The surface this nanobody covers is a helix and the loop after it, near the C-terminus of a DUF3349 domain-containing protein from Actinomycetes. The helix mixes small alanines with aromatic and charged side chains, and the loop is acidic. Every structure and binding effect described here is a computational prediction, not a measurement.

Target: MPTVPALEPQWLRETLAQVRAAYPGGIPDGDLDVVLAALWEGCSDRNFALVVETLTGVDRHVAYGVHVVAAARTASRERQRVAWVHAALAEHGWDPDAP

Starting nanobody: DVQLQESGGGLVQAGGSLRLSCAASGSVSNIPIMGWWRQAPGKEREFVARITPGGGTKLADSVKGRFTISIDSAENTLALQMNRLKPEDTAVYYCFAYNFERYWGQGTQVTVSS

Folding the sequences together gives this model.
């Protein structure tokens, strides 16, 4: 991993902008796991780790090992809450039918 | 479970218009995402449009500027207004709802003749 962060891919910048627009005051306490689960469903595990690193500051290699499993579990357990996060993101340009 | 029933399909000449409706069990304002997909013979189902209760919409590039998606809260229906129809719009149109899962209607046939 380089000592200087690589340039963010456009998909990541767009996704983060959509999250910030959907949650202009920040993601509420207790909703981070559901927001991450919603974002996990649209990403490969590697790309999801980048999302976690950018949103939380957790190192992407730790995120890959821990947060991927947690996101998958949350997505299964919290399907309706995840669907409402998808709707909130969609109001700001997120495409729920894209991988 | 969400039950969905489409109506309004039919035969129309190219350049014409149709309005599809989708009735849902339960309140459409409590369904996070609703929309339309279509499937032409021998092809995979393709995205047409979706809408959220807050009014955020997305349309496929192939229908942008010609189709409009809306929710009628008073009638508890999702609608698709289809204008300037082309023969390539011929398909079975499916209403969908995204809640716990993706739920689909049985489809309504739209046929656009040259």
């Amino acid at each position: 991993m380089p000592t200087v962060p690589a340039l963010e891919p456009q998909w990541l910048r767009e996704t983060l902008a959509q999250v910030r627009a959907a949650y202009p005051g920040g993601i509420p306490d207790g909703d981070l796991d559901v927001v991450l689960a919603a974002l996990w469903e649209g990403c490969s595990d590697r790309n999801f780790a980048l999302v976690v690193e950018t949103l939380t500051g957790v190192d992407r290699h730790v995120a890959y090992g821990v947060h991927v499993v947690a996101a998958a579990r949350t997505a299964s357990r919290e399907r309706q809450r995840v669907a409402w996060v998808h709707a909130a993101l969609a109001e700001h340009g997120w495409d729920p039918d894209a991988p | 479970d969400v039950q969905l029933q489409e109506s309004g399909g039919g035969l129309v000449q190219a350049g014409g218009s149709l309005r599809l409706s989708c009735a849902a069990s339960g309140s459409v304002s409590n369904i996070p995402i609703m929309g339309w997909w279509r499937q032409a013979p021998g092809k995979e189902r393709e995205f047409v449009a979706r809408i959220t209760p807050g009014g955020g919409t997305k349309l496929a590039d192939s229908v942008k500027g010609r189709f409009t998606i809306s929710i009628d809260s008073a009638e508890n229906t999702l609608a698709l207004q289809m204008n300037r129809l082309k023969p390539e719009d011929t398909a079975v149109y499916y209403c969908f709802a995204y809640n716990f899962e993706r739920y689909w209607g049985q489809g309504t046939q739209v046929t656009v003749s040259s």

Numbering runs sequentially along each chain, without an antibody numbering scheme. Each candidate is made from the baseline, meaning the best design so far, and compared with it.

The first candidate is N99H in CDR3, where the asparagine hydrogen-bonds to the target's Q80. Set against the baseline, its predicted binding is far inferior. No reliable pose emerges, so any explanation is an inference: histidine can also hydrogen-bond, but its bulkier ring may not line up with Q80 as the amide does.

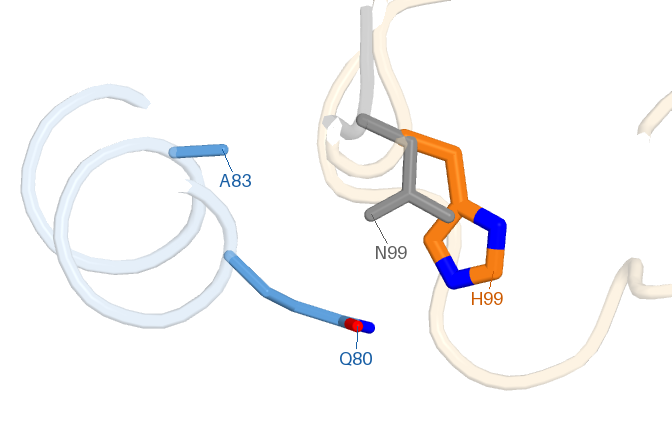
N99H overlaid on the baseline pose near Q80 and A83, with the old side chain gray, the new one orange and target residues blue. Each close-up shows one of several predicted models, with close polar atoms joined by dashes; the discussion ignores those that don't recur across predictions.

G56L changes a CDR2 glycine that only grazes the target's E91. The predicted interaction is greatly weakened, and the complex has no trustworthy arrangement. Leucine branches away from the backbone, and its wide end may not fit beside E91.

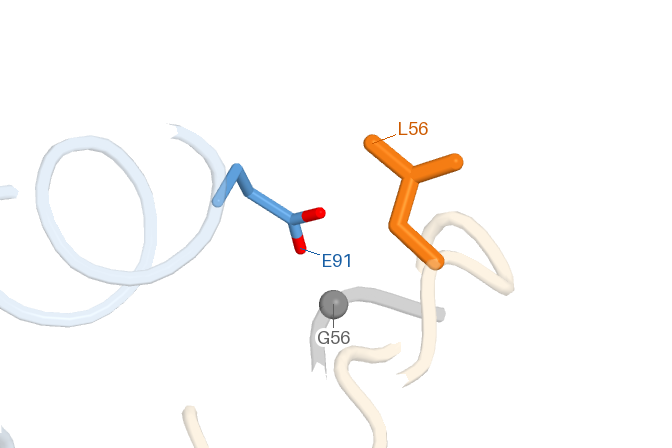
G56L beside the target's E91.

Also in CDR2, T52V replaces a threonine that rests against the target's A87 and E91 and hydrogen-bonds to the latter. This binder should bind far less avidly than the baseline, and it cannot be placed with confidence. Valine has nearly the same shape but no hydroxyl, so the lost bond to the carboxylate is a likely cause.

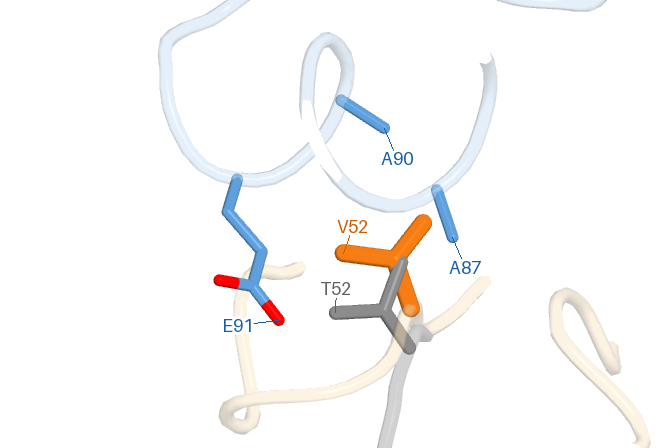
T52V overlaid on the baseline pose near target A87, A90 and E91.

In CDR1, P32N alters a proline lying against the target's A83 and W84. Predicted binding falls far below the baseline, with no dependable pose. Proline offers a compact nonpolar ring and restrains its own loop, and asparagine plausibly gives up both advantages.

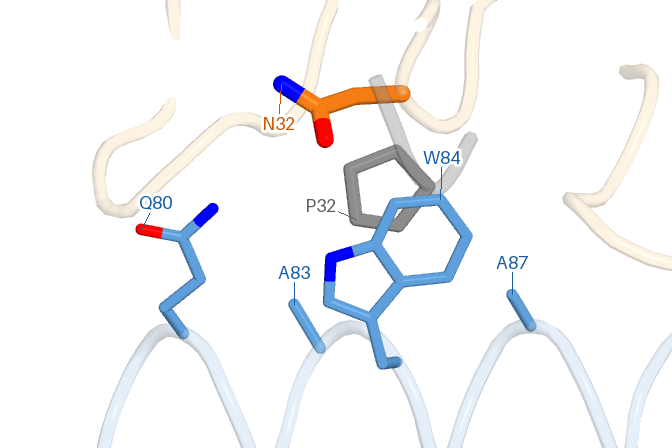
P32N overlaid on the baseline pose near target A83 and W84.

P32I puts a branched hydrocarbon in place of that same ring on A83 and W84. The modelled interaction is much weaker, and the pose is again uncertain. Nonpolar character alone evidently does not replace proline.

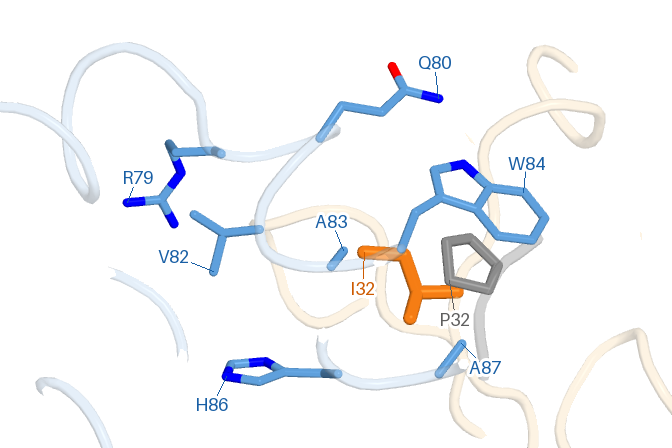
P32I overlaid on the baseline pose near target A83, W84 and A87.

P32M tries a longer, flexible side chain at the same contact. It is expected to bind far less tightly, and no convincing complex forms. Three different replacements now share this result, which suggests that proline's small size or backbone constraint is what matters.

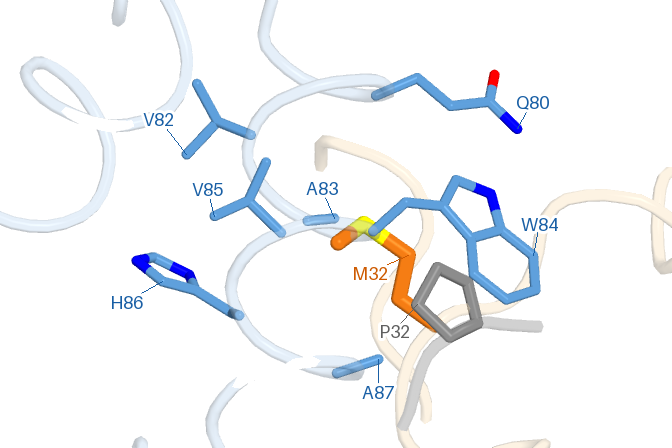
P32M overlaid on the baseline pose near target A83, W84 and H86.

P53A changes a CDR2 proline that also leans on the target's W84. Its predicted binding is superior, and it becomes the baseline. Alanine keeps the W84 contact, while the binder's R50 gains a hydrogen bond to the backbone of target A90. At the target's tail, binder K58 bonds to the backbone of A98 and binder F47 meets P99. A methyl group seems sufficient against the indole, and removing the ring may let CDR2 settle more comfortably.

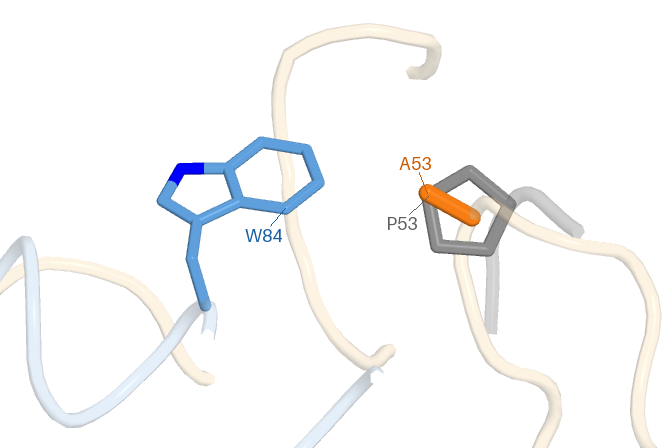
P53A next to the target's W84.

On that background, N30R replaces a CDR1 asparagine that just brushes the target's W84. The predicted interaction is weakened, so N30 stays. Arginine does pack against the tryptophan, and binder W37 reaches target P99. However, the salt bridge to target D95 passes from the binder's R50 to K58, which loses its bond to the A98 backbone. The local gain may not pay for that rearrangement.

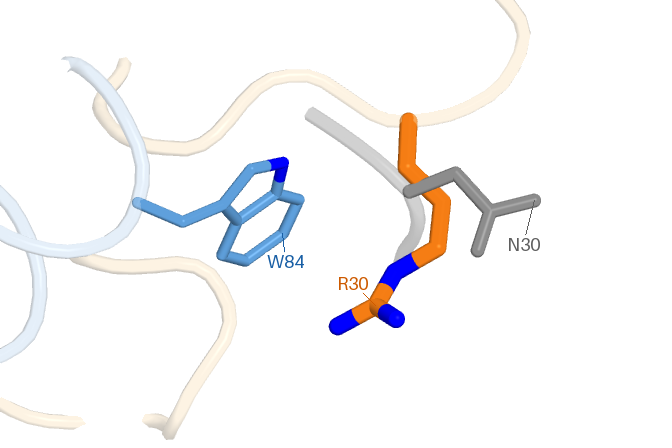
N30R next to the target's W84.

F100S is in CDR3, where the phenylalanine now packs against the target's R79 and bonds to it through the backbone. This variant should bind more avidly, and the baseline becomes P53A/F100S. Serine keeps both interactions, and binder R102 gains packing against target D97. The hydrogen bond needs no aromatic ring, and a small polar residue may sit more easily beside the charged arginine.

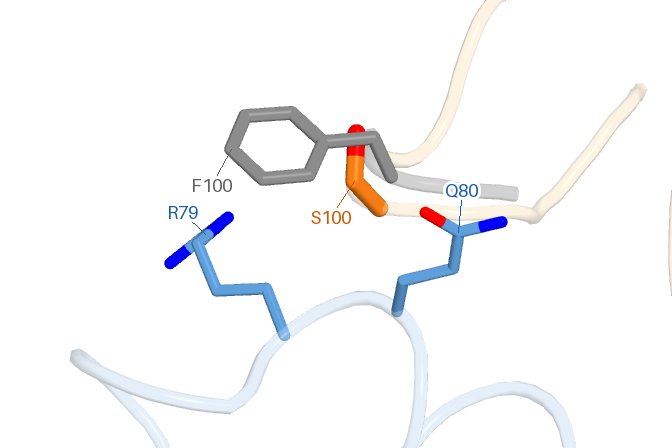
F100S with the target's R79 and Q80.

Y98S makes a similar swap nearby, at a CDR3 tyrosine that covers the target's A83 and H86 and hydrogen-bonds to H86. Computed binding is far inferior to the baseline, and the pose is unreliable. Serine retains a hydroxyl, but probably lacks the reach to bond with the histidine and the surface to cover the helix.

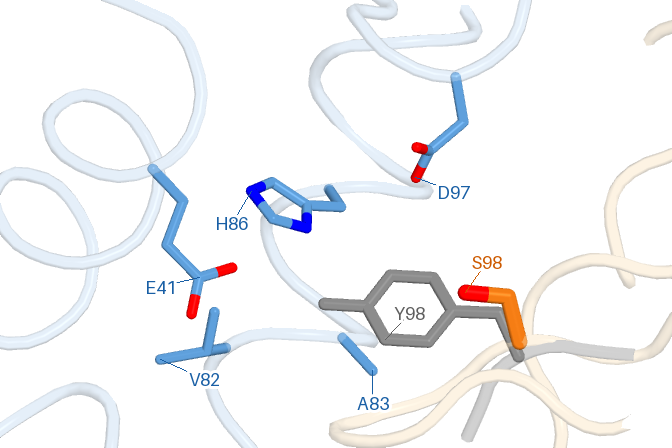
Y98S overlaid on the baseline pose near target V82, A83 and H86.

K58N shortens a CDR2 lysine that hydrogen-bonds to the backbone of target A98 and P99 and lies along A98. The predicted interaction is greatly weakened, leaving no credible pose. A long, positively charged side chain suits the target's acidic end, and neutral asparagine may simply fall short of it.

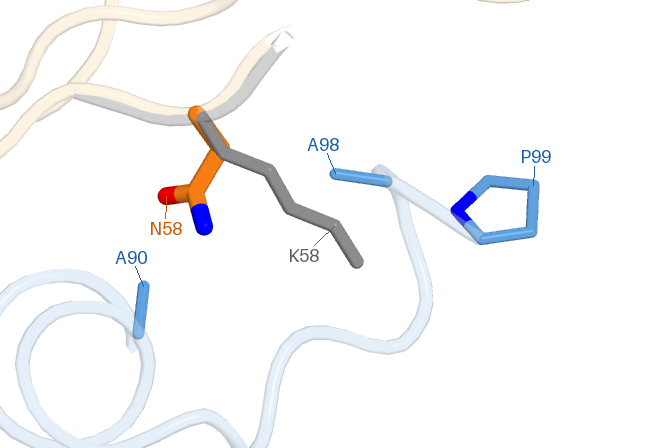
K58N overlaid on the baseline pose near target A98 and P99.

T52S returns to the threonine that touches the target's A87 and bonds to E91. The binder is expected to hold the target far less well, and its placement is uncertain. Serine keeps the hydroxyl and drops the methyl, the reverse of valine. Together the two suggest that both groups are needed, with the methyl perhaps filling space and orienting the hydroxyl.

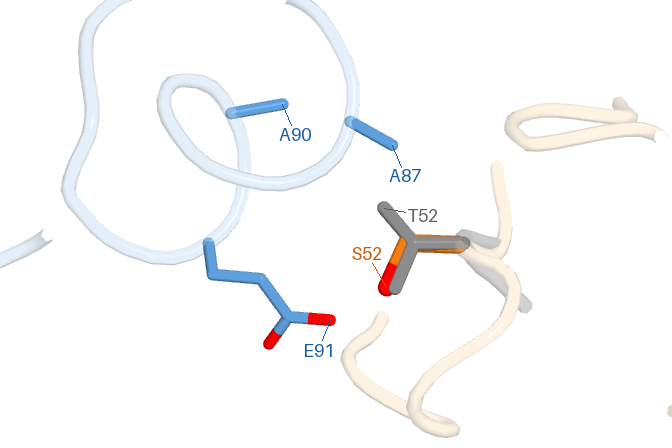
T52S overlaid on the baseline pose near target A87, A90 and E91.

E101R reverses the charge of a CDR3 glutamate that forms a salt bridge with the target's R79. Against the baseline, predicted binding is far inferior. The new arginine hardly contacts R79, and binder R102 loses its packing on target D97. Turning an attractive pair into two like charges probably pushes this part of the loop away.

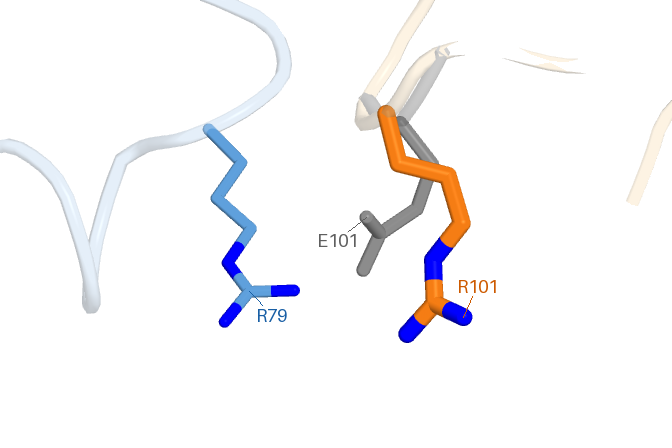
E101R with the target's R79.

G56V revisits the CDR2 glycine, whose backbone hydrogen-bonds to target E91 in the current baseline. The modelled interaction is strengthened, so P53A/G56V/F100S is carried forward. Valine packs against E91, binder I33 and R50 gain contact with target P96, and framework W37 meets target D97. In exchange, I33 leaves target H86 and binder F47 leaves the tail. Compact valine may fit where leucine does not, although leucine was tried before P53A/F100S, so the background could also matter.

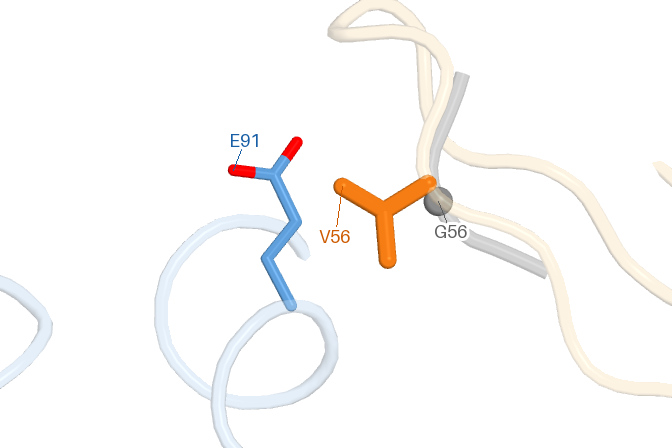
G56V beside the target's E91.

V56R replaces that valine, packed on target E91, with a long cationic side chain. It should bind far less avidly than the baseline. Arginine still lies against E91 and hydrogen-bonds to its backbone, but makes no salt bridge with it, and binder R50 loses its salt bridge to target D97. As with leucine, extra length may be the problem, even beside an opposite charge.

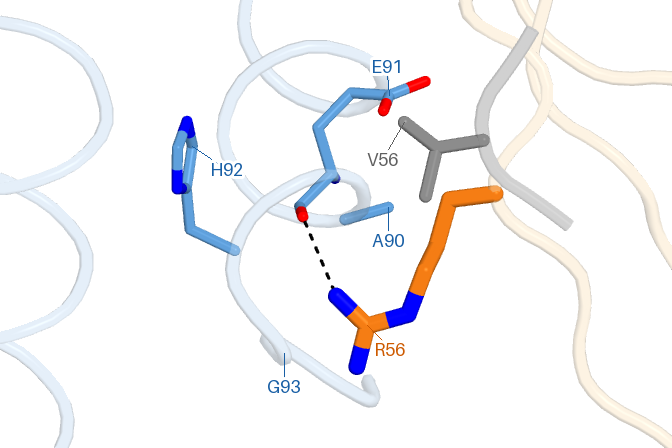
V56R among target A90, E91, H92 and G93.

R50K changes the CDR2 arginine that forms salt bridges with the target's D95 and D97 and packs on P96. Predicted binding is far inferior to the baseline. The lysine finds no stable partner, and the nanobody shifts on the target. Charge alone seems insufficient: arginine's broad guanidinium group can engage two carboxylates more readily than a single amine can.

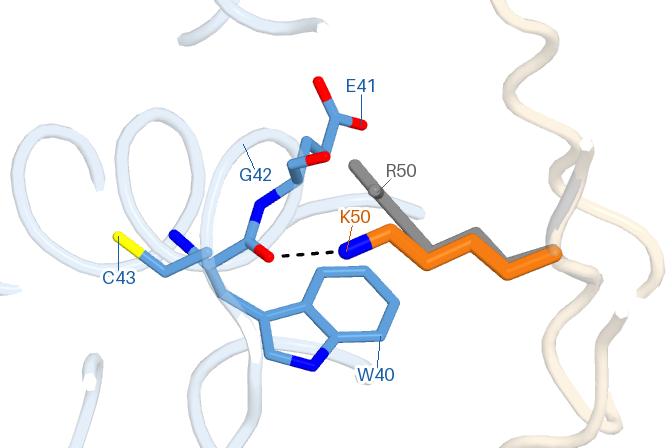
R50K, with the earlier binder overlaid on the variant's pose, near target W40, E41, G42 and C43.

R50P puts proline in place of the same arginine spanning D95, P96 and D97. The computed interaction is greatly weakened, with no well-defined pose. Proline cannot form either salt bridge and may also distort the strand leading into the loop.

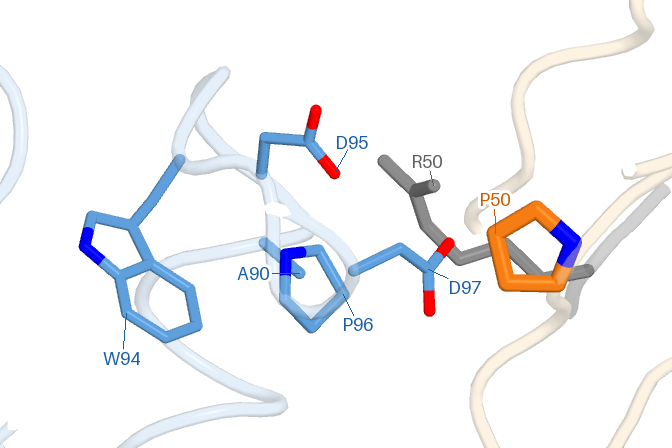
R50P overlaid on the baseline pose near target D95, P96 and D97.

The best design overall is P53A/G56V/F100S. Its predicted binding is far better than that of the starting nanobody, and its interface is modelled with confidence.

Final sequence: DVQLQESGGGLVQAGGSLRLSCAASGSVSNIPIMGWWRQAPGKEREFVARITAGGVTKLADSVKGRFTISIDSAENTLALQMNRLKPEDTAVYYCFAYNSERYWGQGTQVTVSS

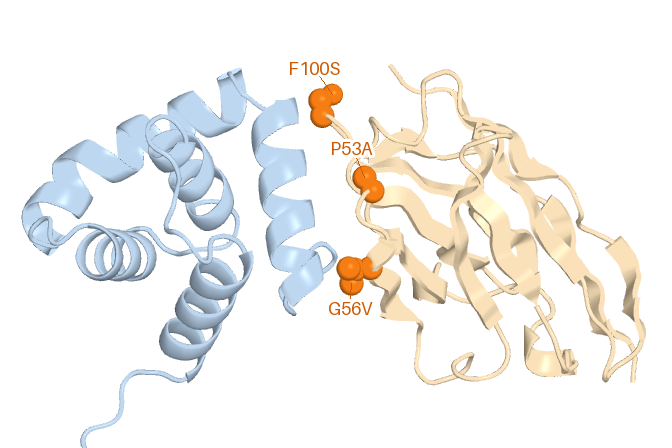
The final complex, with the target pale blue, the binder pale orange and the mutated side chains as orange spheres.

For this target, the predictions favor a binder that answers the charges at both ends of the site and fits closely along the helix between them. At the acidic loop, binder R50 pairs with D95 and D97, supported by R102 on D97, while I33 and W37 add packing. At the other end, the target's R79 is best met by an acidic residue at binder position 101, with a small serine at 100 supplying a backbone bond.

Along the helix, the favored binder residues are asparagine at 99 for Q80, tyrosine at 98 for A83 and H86, proline at 32 for A83 and W84, and threonine at 52 for E91. Compact nonpolar side chains suit position 53 against W84 and position 56 against E91. Lysine is preferred over asparagine at 58, although its tail contacts are not part of the final interface.

The predictions argue against long side chains at 56, arginine at 30 or 101, and replacing P32 or shrinking Y98. They also discourage apparently conservative swaps at the polar anchors, such as R50K, T52S and T52V, where shape seems to count as much as charge or polarity.